The target is thymidylate kinase, the enzyme that phosphorylates dTMP to dTDP. The site, approached here by a nanobody (VHH), comprises a helix in the middle of the chain, the loop that follows it, and the C-terminal helical region. Nothing here rests on a binding measurement: structures and outcomes alike are computed.

Target sequence: MNRPLFVSLDGPKGTGKTTLLEAVTKALRADNQKVIRLCEKKSDPYRGETMALVNRLVRSPCRDLELAVCQRLADSRYWISQHVLTKQPADSIILIDRWYPSDAAFRRIVPFAEILRLNIDRDVRVPDLHVGVVTAPEVSWARAAARTRGLSSTVMHRLEEHVASTQAFERAVADHGWVLCRNEGTIEDATMQVVAEIHKALRCAAERLSGRV

Starting nanobody: EVQLLESGGGEVQPGGSLRLSCAASGFTISKYYMSWYRQAPGKQREWVSTILTDGETVYAESVKGRFTISRDNAKNTLYLQMSSLRAEDTAVYYCAAHSKGYGILGIDDPALVKYWGQGTLVTVKP

Computed backbone of the complex, before any changes:
């Protein structure tokens, strides 16, 4: 491999993505793979600026502010692409907790097609494998609400929005032919699916790099 | 201003050959994954071939052994040598530059292309 295999796991809140990432990491390492775990939020050099824009957007939702958030995130992803992803061993697998596909779940005003263009035009590293993780929206809603201390009426009013966000995310996954992992059975079943897709991606990359089809 | 300008399309008999050219301006093609895509009437745009930054080439199964992608870095020009042409090869052929963020597995997704050319029509007569 000329570069590490870059895999993103994305989806709405409350889908068990963190538990799945842990299980996938463990399985790959047991198979003697070098796995680098990253998180977009923790790797973001503009975290303060991003949060300031997000807070303004929450208080006063509008296209200009949401576009500014999308642009800020794309710039952060480019920085991560150039300064973090490039420094990982070429024989490693990078598993990142969220990348630009998660914007399909979180951005409600700017169309995802426009968001994708923002990232592509900025040379943001494209995942070799995009994995979308979903669960039944009522289950993921309950998990996300339980993790928020001091739930407010805004959380209750957002169930309908959460359902719409999950549907919009699934649409984006389908439209782009990305992998959809329905984390609705056992963690072992979801882990096996994702590990199998990663192995398939490794084989396809090796075949293309060797000059084979 | 970035431009990709295809040329060399036309009509050919089955079994014939054509060479497509794509003159690039506004960027250096050797620093990008450069591709050809094609779109037959009423069909989705499909990937044909890519040349990587290190010069390695990758082909769609339907054209492997018949088409050859190449580039001339001094002229900043991409080529597609097509031989043993079939009626199924009739399409508008597009030159494409992928974003620098591309990995090898994304080369066949036209949604991830950064720059497109205008296209050149290739017609293989029945």
């Amino acid at each position: 491999m000329n570069r590490p295999l870059f895999v993103s796991l994305d989806g709405p809140k409350g889908t068990g993505k963190t538990t799945l990432l842990e299980a996938v990491t463990k399985a790959l390492r047991a198979d003697n793979q070098k796995v680098i775990r990253l998180c977009e939020k923790k790797s973001d050099p503009y975290r303060g600026e991003t949060m300031a824009l997000v807070n303004r957007l929450v208080r006063s939702p509008c296209r200009d502010l949401e576009l500014a958030v999308c642009q800020r995130l794309a710039d952060s992803r480019y920085w991560i692409s150039q300064h973090v992803l490039t420094k990982q061993p070429a024989d490693s697998i990078i598993l990142i907790d969220r990348w630009y596909p998660s914007d399909a779940a979180f951005r409600r005003i700017v169309p995802f097609a426009e968001i994708l263009r923002l990232n592509i035009d900025r040379d943001v590293r494209v995942p070799d494998l995009h994995v979308g993780v979903v669960t039944a929206p009522e289950v993921s809603w309950a998990r996300a609400a339980a993790r928020t201390r001091g739930l407010s009426s805004t959380v209750m009013h957002r169930l309908e929005e959460h359902v719409a966000s999950t549907q919009a995310f699934e649409r984006a996954v389908a439209d782009h032919g990305w992998v959809l992992c329905r984390n609705e059975g056992t963690i072992e079943d979801a882990t096996m699916q994702v590990v199998a897709e990663i192995h398939k991606a490794l084989r396809c990359a090796a075949e293309r790099l060797s000059g084979r089809v | 201003e970035v431009q990709l300008l295809e040329s060399g399309g036309g009509e050919v008999q089955p079994g014939g050959s054509l060479r497509l050219s794509c003159a690039a301006s506004g960027f250096t093609i050797s620093k990008y994954y450069m591709s050809w895509y094609r779109q037959a009437p009423g069909k989705q745009r499909e990937w044909v071939s890519t040349i990587l930054t290190d010069g390695e080439t990758v082909y769609a199964e339907s054209v492997k052994g018949r088409f050859t992608i190449s580039r001339d870095n001094a002229k900043n020009t991409l080529y597609l040598q097509m031989s043993s042409l079939r009626a199924e090869d009739t399409a508008v052929y597009y030159c494409a530059a992928h974003s620098k963020g591309y990995g090898i597995l994304g080369i066949d997704d036209p949604a991830l292309v950064k720059y497109w050319g205008q296209g050149t029509l290739v017609t293989v007569k029945p």

Numbering is sequential along each chain, with no antibody scheme applied. At the start, CDR3 supplies nearly the whole interface. Each mutant is made from and compared with the incumbent, the best design so far.

Lys114Leu replaces a CDR3 lysine that forms a salt bridge with target Asp123, rests against target Asp121 and hydrogen bonds to that residue's backbone. Computed binding goes down sharply, and the starting design stays. The mutant cannot be placed reliably on the target, probably because leucine offers this acidic patch neither a charge nor a side-chain hydrogen bond.

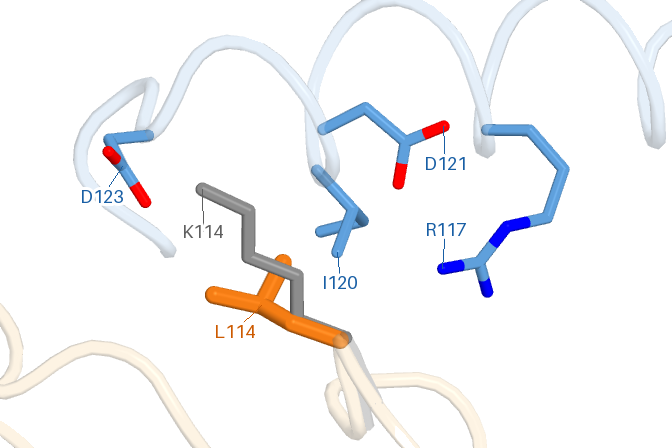
Lys114Leu overlaid on the incumbent's pose, with the old side chain gray, the new one orange, and target Arg117, Ile120, Asp121 and Asp123 blue. Only one of the repeated predictions is pictured each time, with dashes for its possible hydrogen bonds; the discussion ignores those that don't recur across predictions.

Val113Asp alters the neighboring CDR3 residue, whose backbone hydrogen bonds to target Arg117. It underperforms by a wide margin in silico, with no dependable binding mode. An acid near arginine may look attractive, but the existing bond uses the main chain, and valine may help hold that stretch in shape.

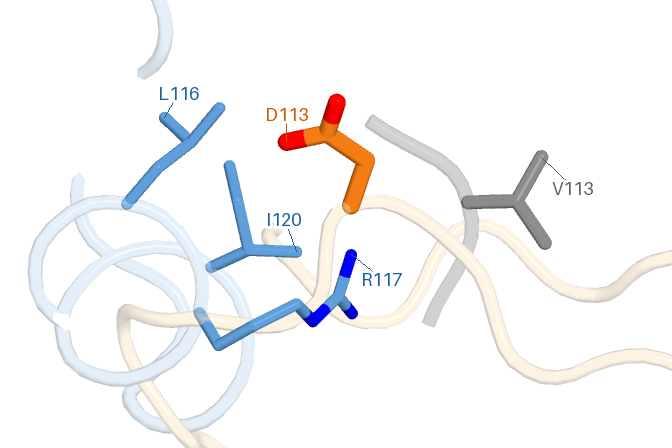
Val113Asp overlaid on the incumbent's pose, beside target Leu116, Arg117 and Ile120.

In CDR2, Glu56Ser changes a residue with no consistent target contact. The mutant outperforms the start in silico and becomes the incumbent. Ser56 lies against target Arg212, and binder Thr57 gains a main-chain hydrogen bond with target Val213, while binder Ser99 loses its packing against target Ile120. The smaller side chain plausibly lets CDR2 settle closer to the target's tail.

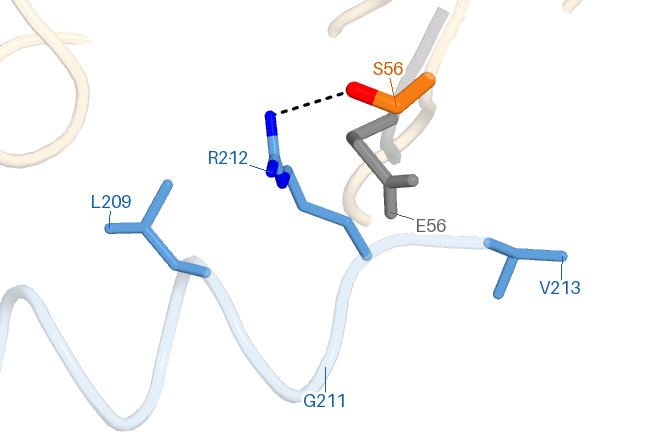
Glu56Ser with target Leu209, Gly211, Arg212 and Val213.

Ser99Tyr exchanges a CDR3 serine that, in this incumbent, hydrogen bonds to target Asp123 and the backbone of target Ile120. Computed binding goes down steeply, and the complex no longer has a well-defined arrangement. Tyrosine keeps a hydroxyl, but its ring likely crowds the site and carries that group beyond serine's partners.

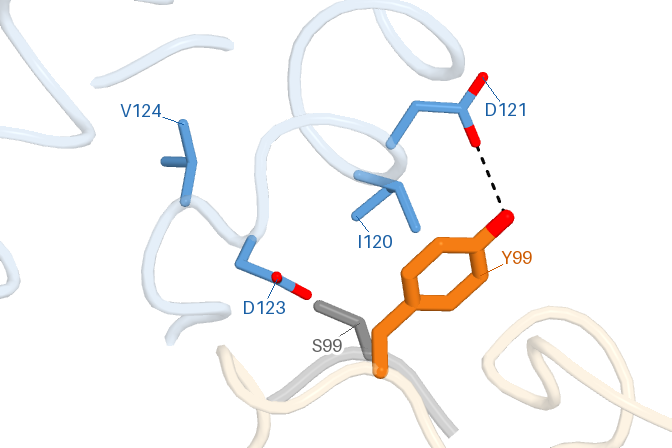
Ser99Tyr with target Ile120, Asp121, Asp123 and Val124.

Asp108Glu lengthens the CDR3 acid that forms a salt bridge with target Arg208. Computed binding goes up, and the mutation is carried forward with Glu56Ser. Glu108 keeps the bridge. Binder Val58 and Ser99 pick up packing against target Arg208 and Ile120, respectively, and binder Asp109 hydrogen bonds to target His176, while the backbone of binder Leu105 loses a bond to Arg208. The extra methylene may let the charges pair with less strain on the loop.

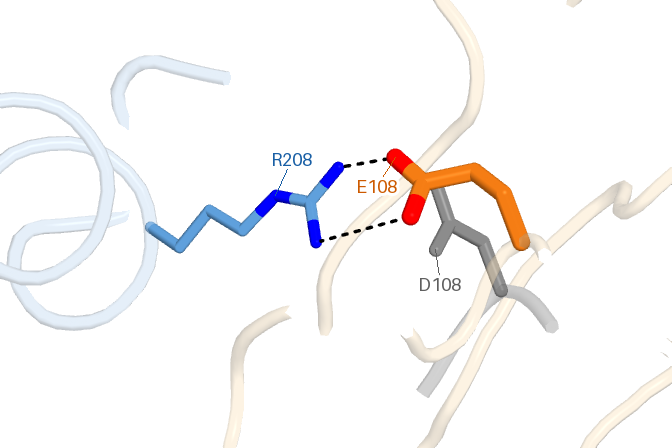
Asp108Glu with target Arg208.

Leu112Ile swaps in an isomer for the CDR3 leucine that sits against target Leu116 and Ile120. In silico it underperforms heavily, and its position on the target is uncertain. Since size and hydrophobicity hardly change, shape is the likely cause: isoleucine branches next to the backbone and may distort the loop or meet the helix poorly.

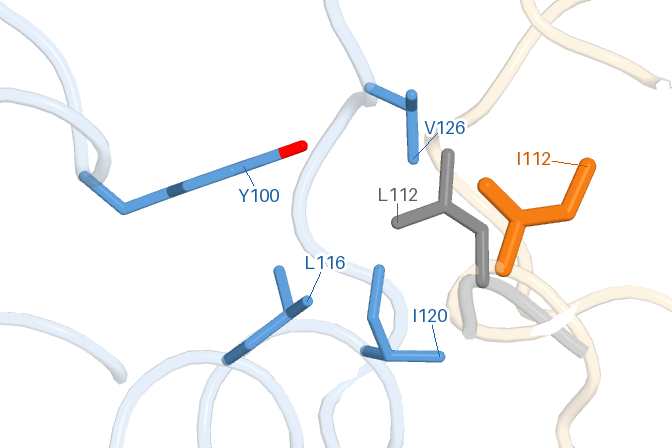
Leu112Ile overlaid on the incumbent's pose, with target Tyr100, Leu116, Ile120 and Val126.

Leu105Gly removes a CDR3 side chain that nestles among target Asp128, Ala201, Cys204 and Ala205. Computed binding goes down, so leucine stays. Glycine only grazes target Val126, Pro127 and Asp128. The small residues of the target's helix seem to leave a hollow that leucine fits and glycine leaves empty.

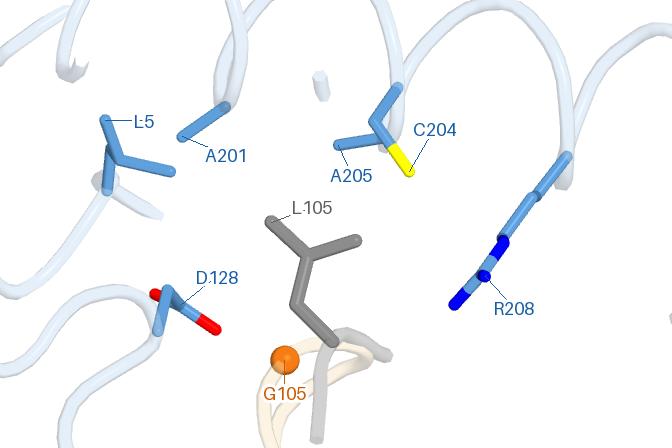
Leu105Gly with target Asp128, Ala201, Cys204 and Ala205.

Tyr102Val replaces a CDR3 aromatic that leans on target Val126 and hydrogen bonds through its backbone to target Arg3. This mutant outperforms the incumbent in silico and takes its place. Val102 itself only brushes those residues. However, binder Ser99 gains hydrogen bonds to target Asp123 and the Ile120 backbone, and binder Leu112 shifts from target Leu116 to Val126. The contacts of binder Leu105 with target Asp128 and binder Asp109 with target His176 disappear. The benefit is probably indirect, with a compact residue letting the rest of CDR3 seat better.

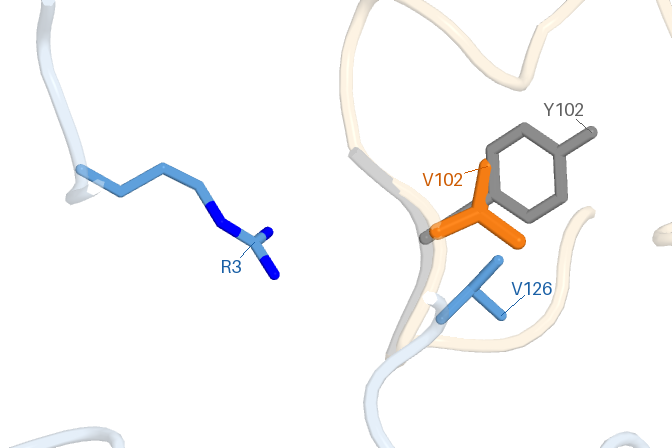
Tyr102Val with target Arg3 and Val126.

Thr57Ile changes the CDR2 residue that pairs backbone to backbone with target Val213. Computed binding is essentially unchanged, and threonine is retained. The hydrogen bond survives, as is reasonable for a main-chain interaction, though binder Leu52 loses contact with target Arg212.

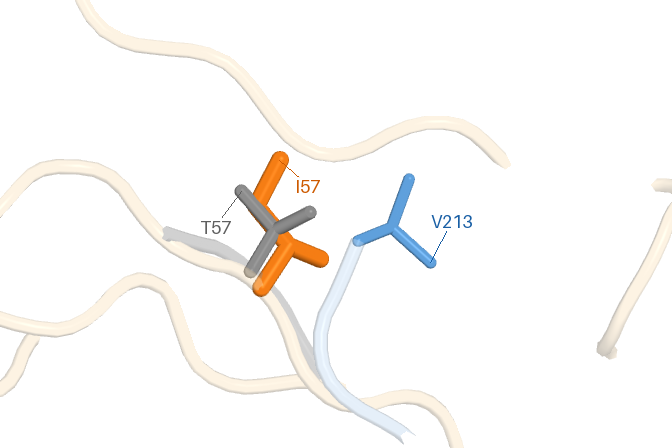
Thr57Ile with target Val213.

Val102Trp puts an indole where the incumbent's valine lightly touches target Arg3 and Val126. The result is a large drop in computed binding. Trp102 merely skims Arg3. New contacts link binder Tyr33, Ile104 and Leu105 to target Arg3, Leu209 and Asp128, respectively, but binder Leu52 and Thr57 let go of target Arg212 and Val213. Taken with the tyrosine result, this suggests that a large ring here shifts the nanobody's seating unfavorably.

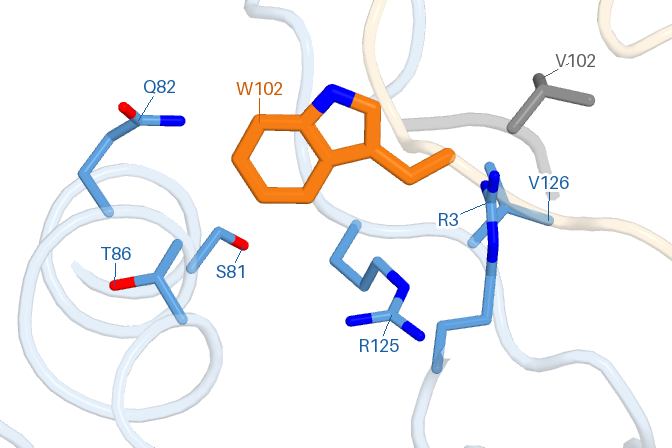
Val102Trp with target Arg3, Gln82, Arg125 and Val126.

Glu108Trp substitutes an aromatic for the acid paired with target Arg208. It underperforms the incumbent in silico. Trp108 makes only glancing contact with the arginine, and binder Val58 no longer rests against it, although the backbone of binder Val102 gains a hydrogen bond to target Arg3. Loss of the salt bridge is the simplest explanation.

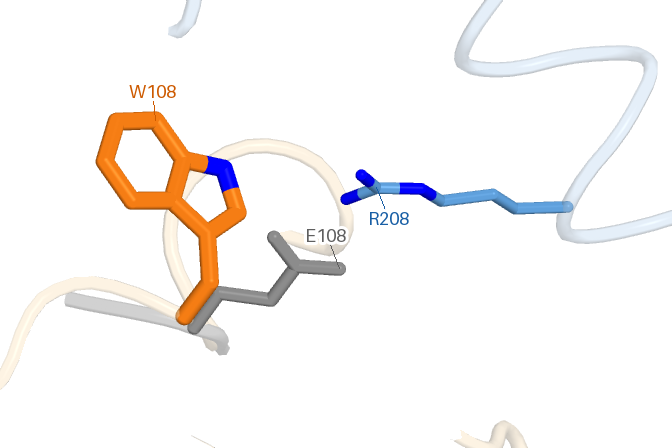
Glu108Trp with target Arg208.

Val113Asp is now made in the Glu56Ser+Tyr102Val+Asp108Glu background, where the valine's backbone still bonds to target Arg117. Computed binding again goes far down, and no trustworthy pose emerges. The same result in both backgrounds points to a local problem with aspartate, perhaps its effect on the loop's conformation.

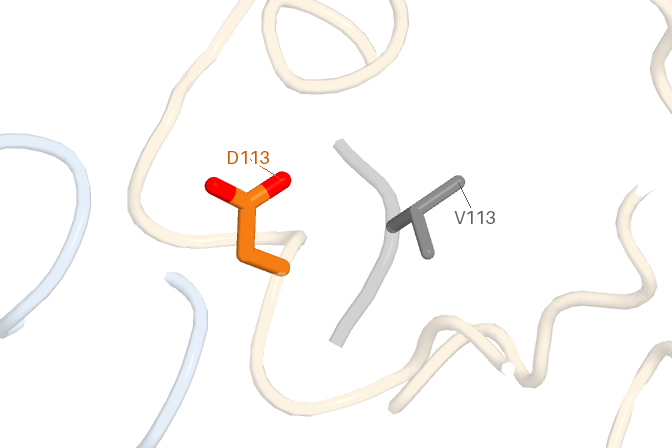
Val113Asp overlaid on the incumbent's pose, with no target residue near enough to be drawn.

Leu105Trp enlarges the side chain that now contacts target Ala201, Cys204 and Ala205. The mutant underperforms severely in silico. Trp105 lies against target Asp128 and Ala205 and hydrogen bonds to the Ala201 backbone, while binder Gly101 gains a backbone bond to target Arg3. Yet binder Ile104 comes off target Ala205, and binder Thr57 loses its bond with target Val213. The indole is probably too large for the hollow, making its own contacts at the expense of others.

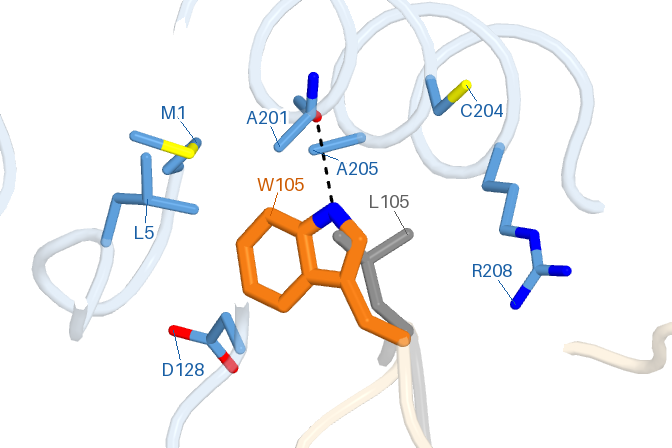
Leu105Trp with target Asp128, Ala201, Cys204, Ala205 and Arg208.

Val58Tyr alters the CDR2 residue that flanks target Arg208. Computed binding holds about level, and the incumbent stands. Tyr58 keeps that packing and adds a hydrogen bond to the arginine's backbone, and binder Val102 gains a backbone bond to target Arg3. These gains may be offset by binder Leu52 and Thr57 losing their hold on target Arg212 and Val213.

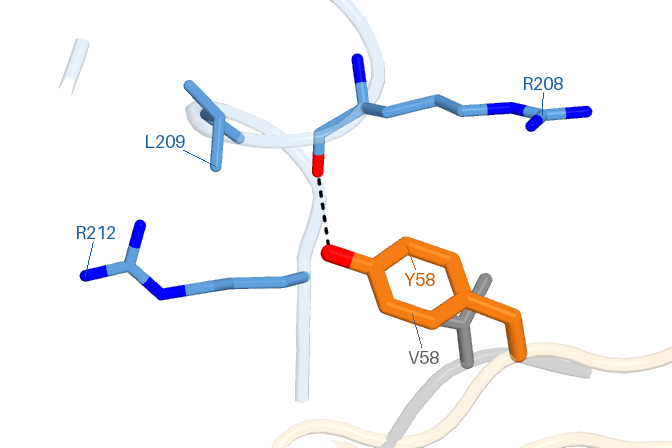
Val58Tyr with target Arg208, Leu209 and Arg212.

Gly101Glu adds an acidic side chain where CDR3 makes a main-chain hydrogen bond with the backbone of target Val126. Computed binding goes down a long way, leaving no convincing placement on the target. Such a close approach may depend on glycine's small size or on backbone angles that other residues adopt poorly.

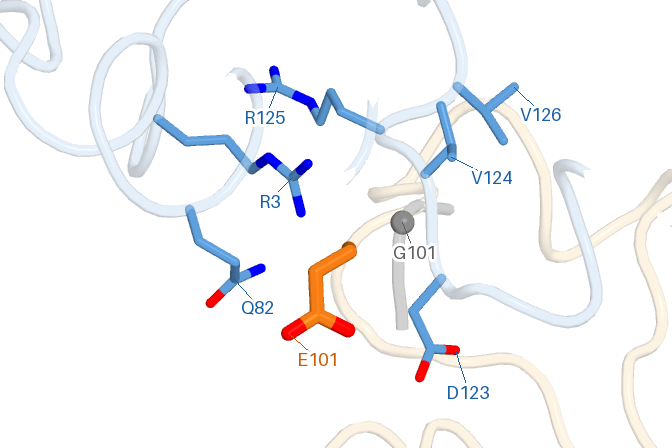
Gly101Glu overlaid on the incumbent's pose, with target Arg3, Asp123, Val124, Arg125 and Val126.

The best design overall is Glu56Ser+Tyr102Val+Asp108Glu, which far outperforms the start in silico and has a confidently predicted interface.

Final nanobody: EVQLLESGGGEVQPGGSLRLSCAASGFTISKYYMSWYRQAPGKQREWVSTILTDGSTVYAESVKGRFTISRDNAKNTLYLQMSSLRAEDTAVYYCAAHSKGVGILGIEDPALVKYWGQGTLVTVKP

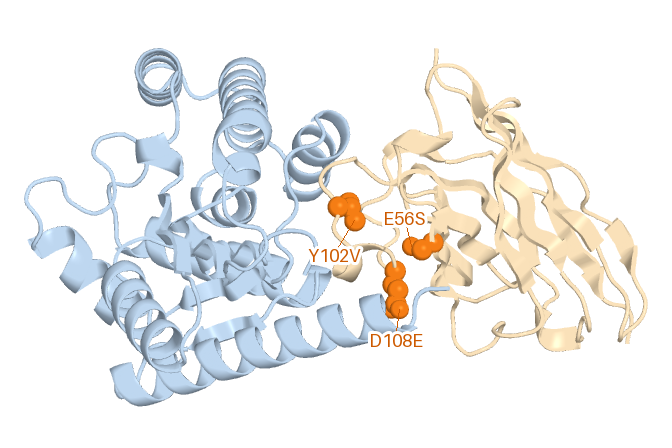
The whole final complex, with the target pale blue, the nanobody pale orange, and the side chains of binder Ser56, Val102 and Glu108 as orange spheres.

Against this target, the predictions favor a CDR3 that closely follows the central helix and its adjoining loop. That means a positive Lys114 at target Asp121 and Asp123, a small polar Ser99 by target Ile120 and Asp123, and Gly101 against the backbone of target Val126. Binder Leu112 provides the preferred hydrophobic shape over target Ile120 and Val126, and valine is favored over aspartate at binder position 113.

On the C-terminal helix, they favor a medium aliphatic Leu105 over target Ala201, Cys204 and Ala205. Target Arg208 is best met by an acid at binder position 108, glutamate ahead of aspartate, with binder Val58, Ile104 and Ile107 packed around the arginine. Compact residues suit binder positions 56 and 102, while positions 57 and 58 accept isoleucine and tyrosine, respectively, without clear gain or loss.

The predictions argue against large aromatics at binder positions 99, 102, 105 and 108, acids at 101 and 113, isoleucine at 112, glycine at 105, and giving up the salt bridges to target Asp123 and Arg208. Added contacts at one residue are a poor guide to computed binding unless the rest of the interface stays seated.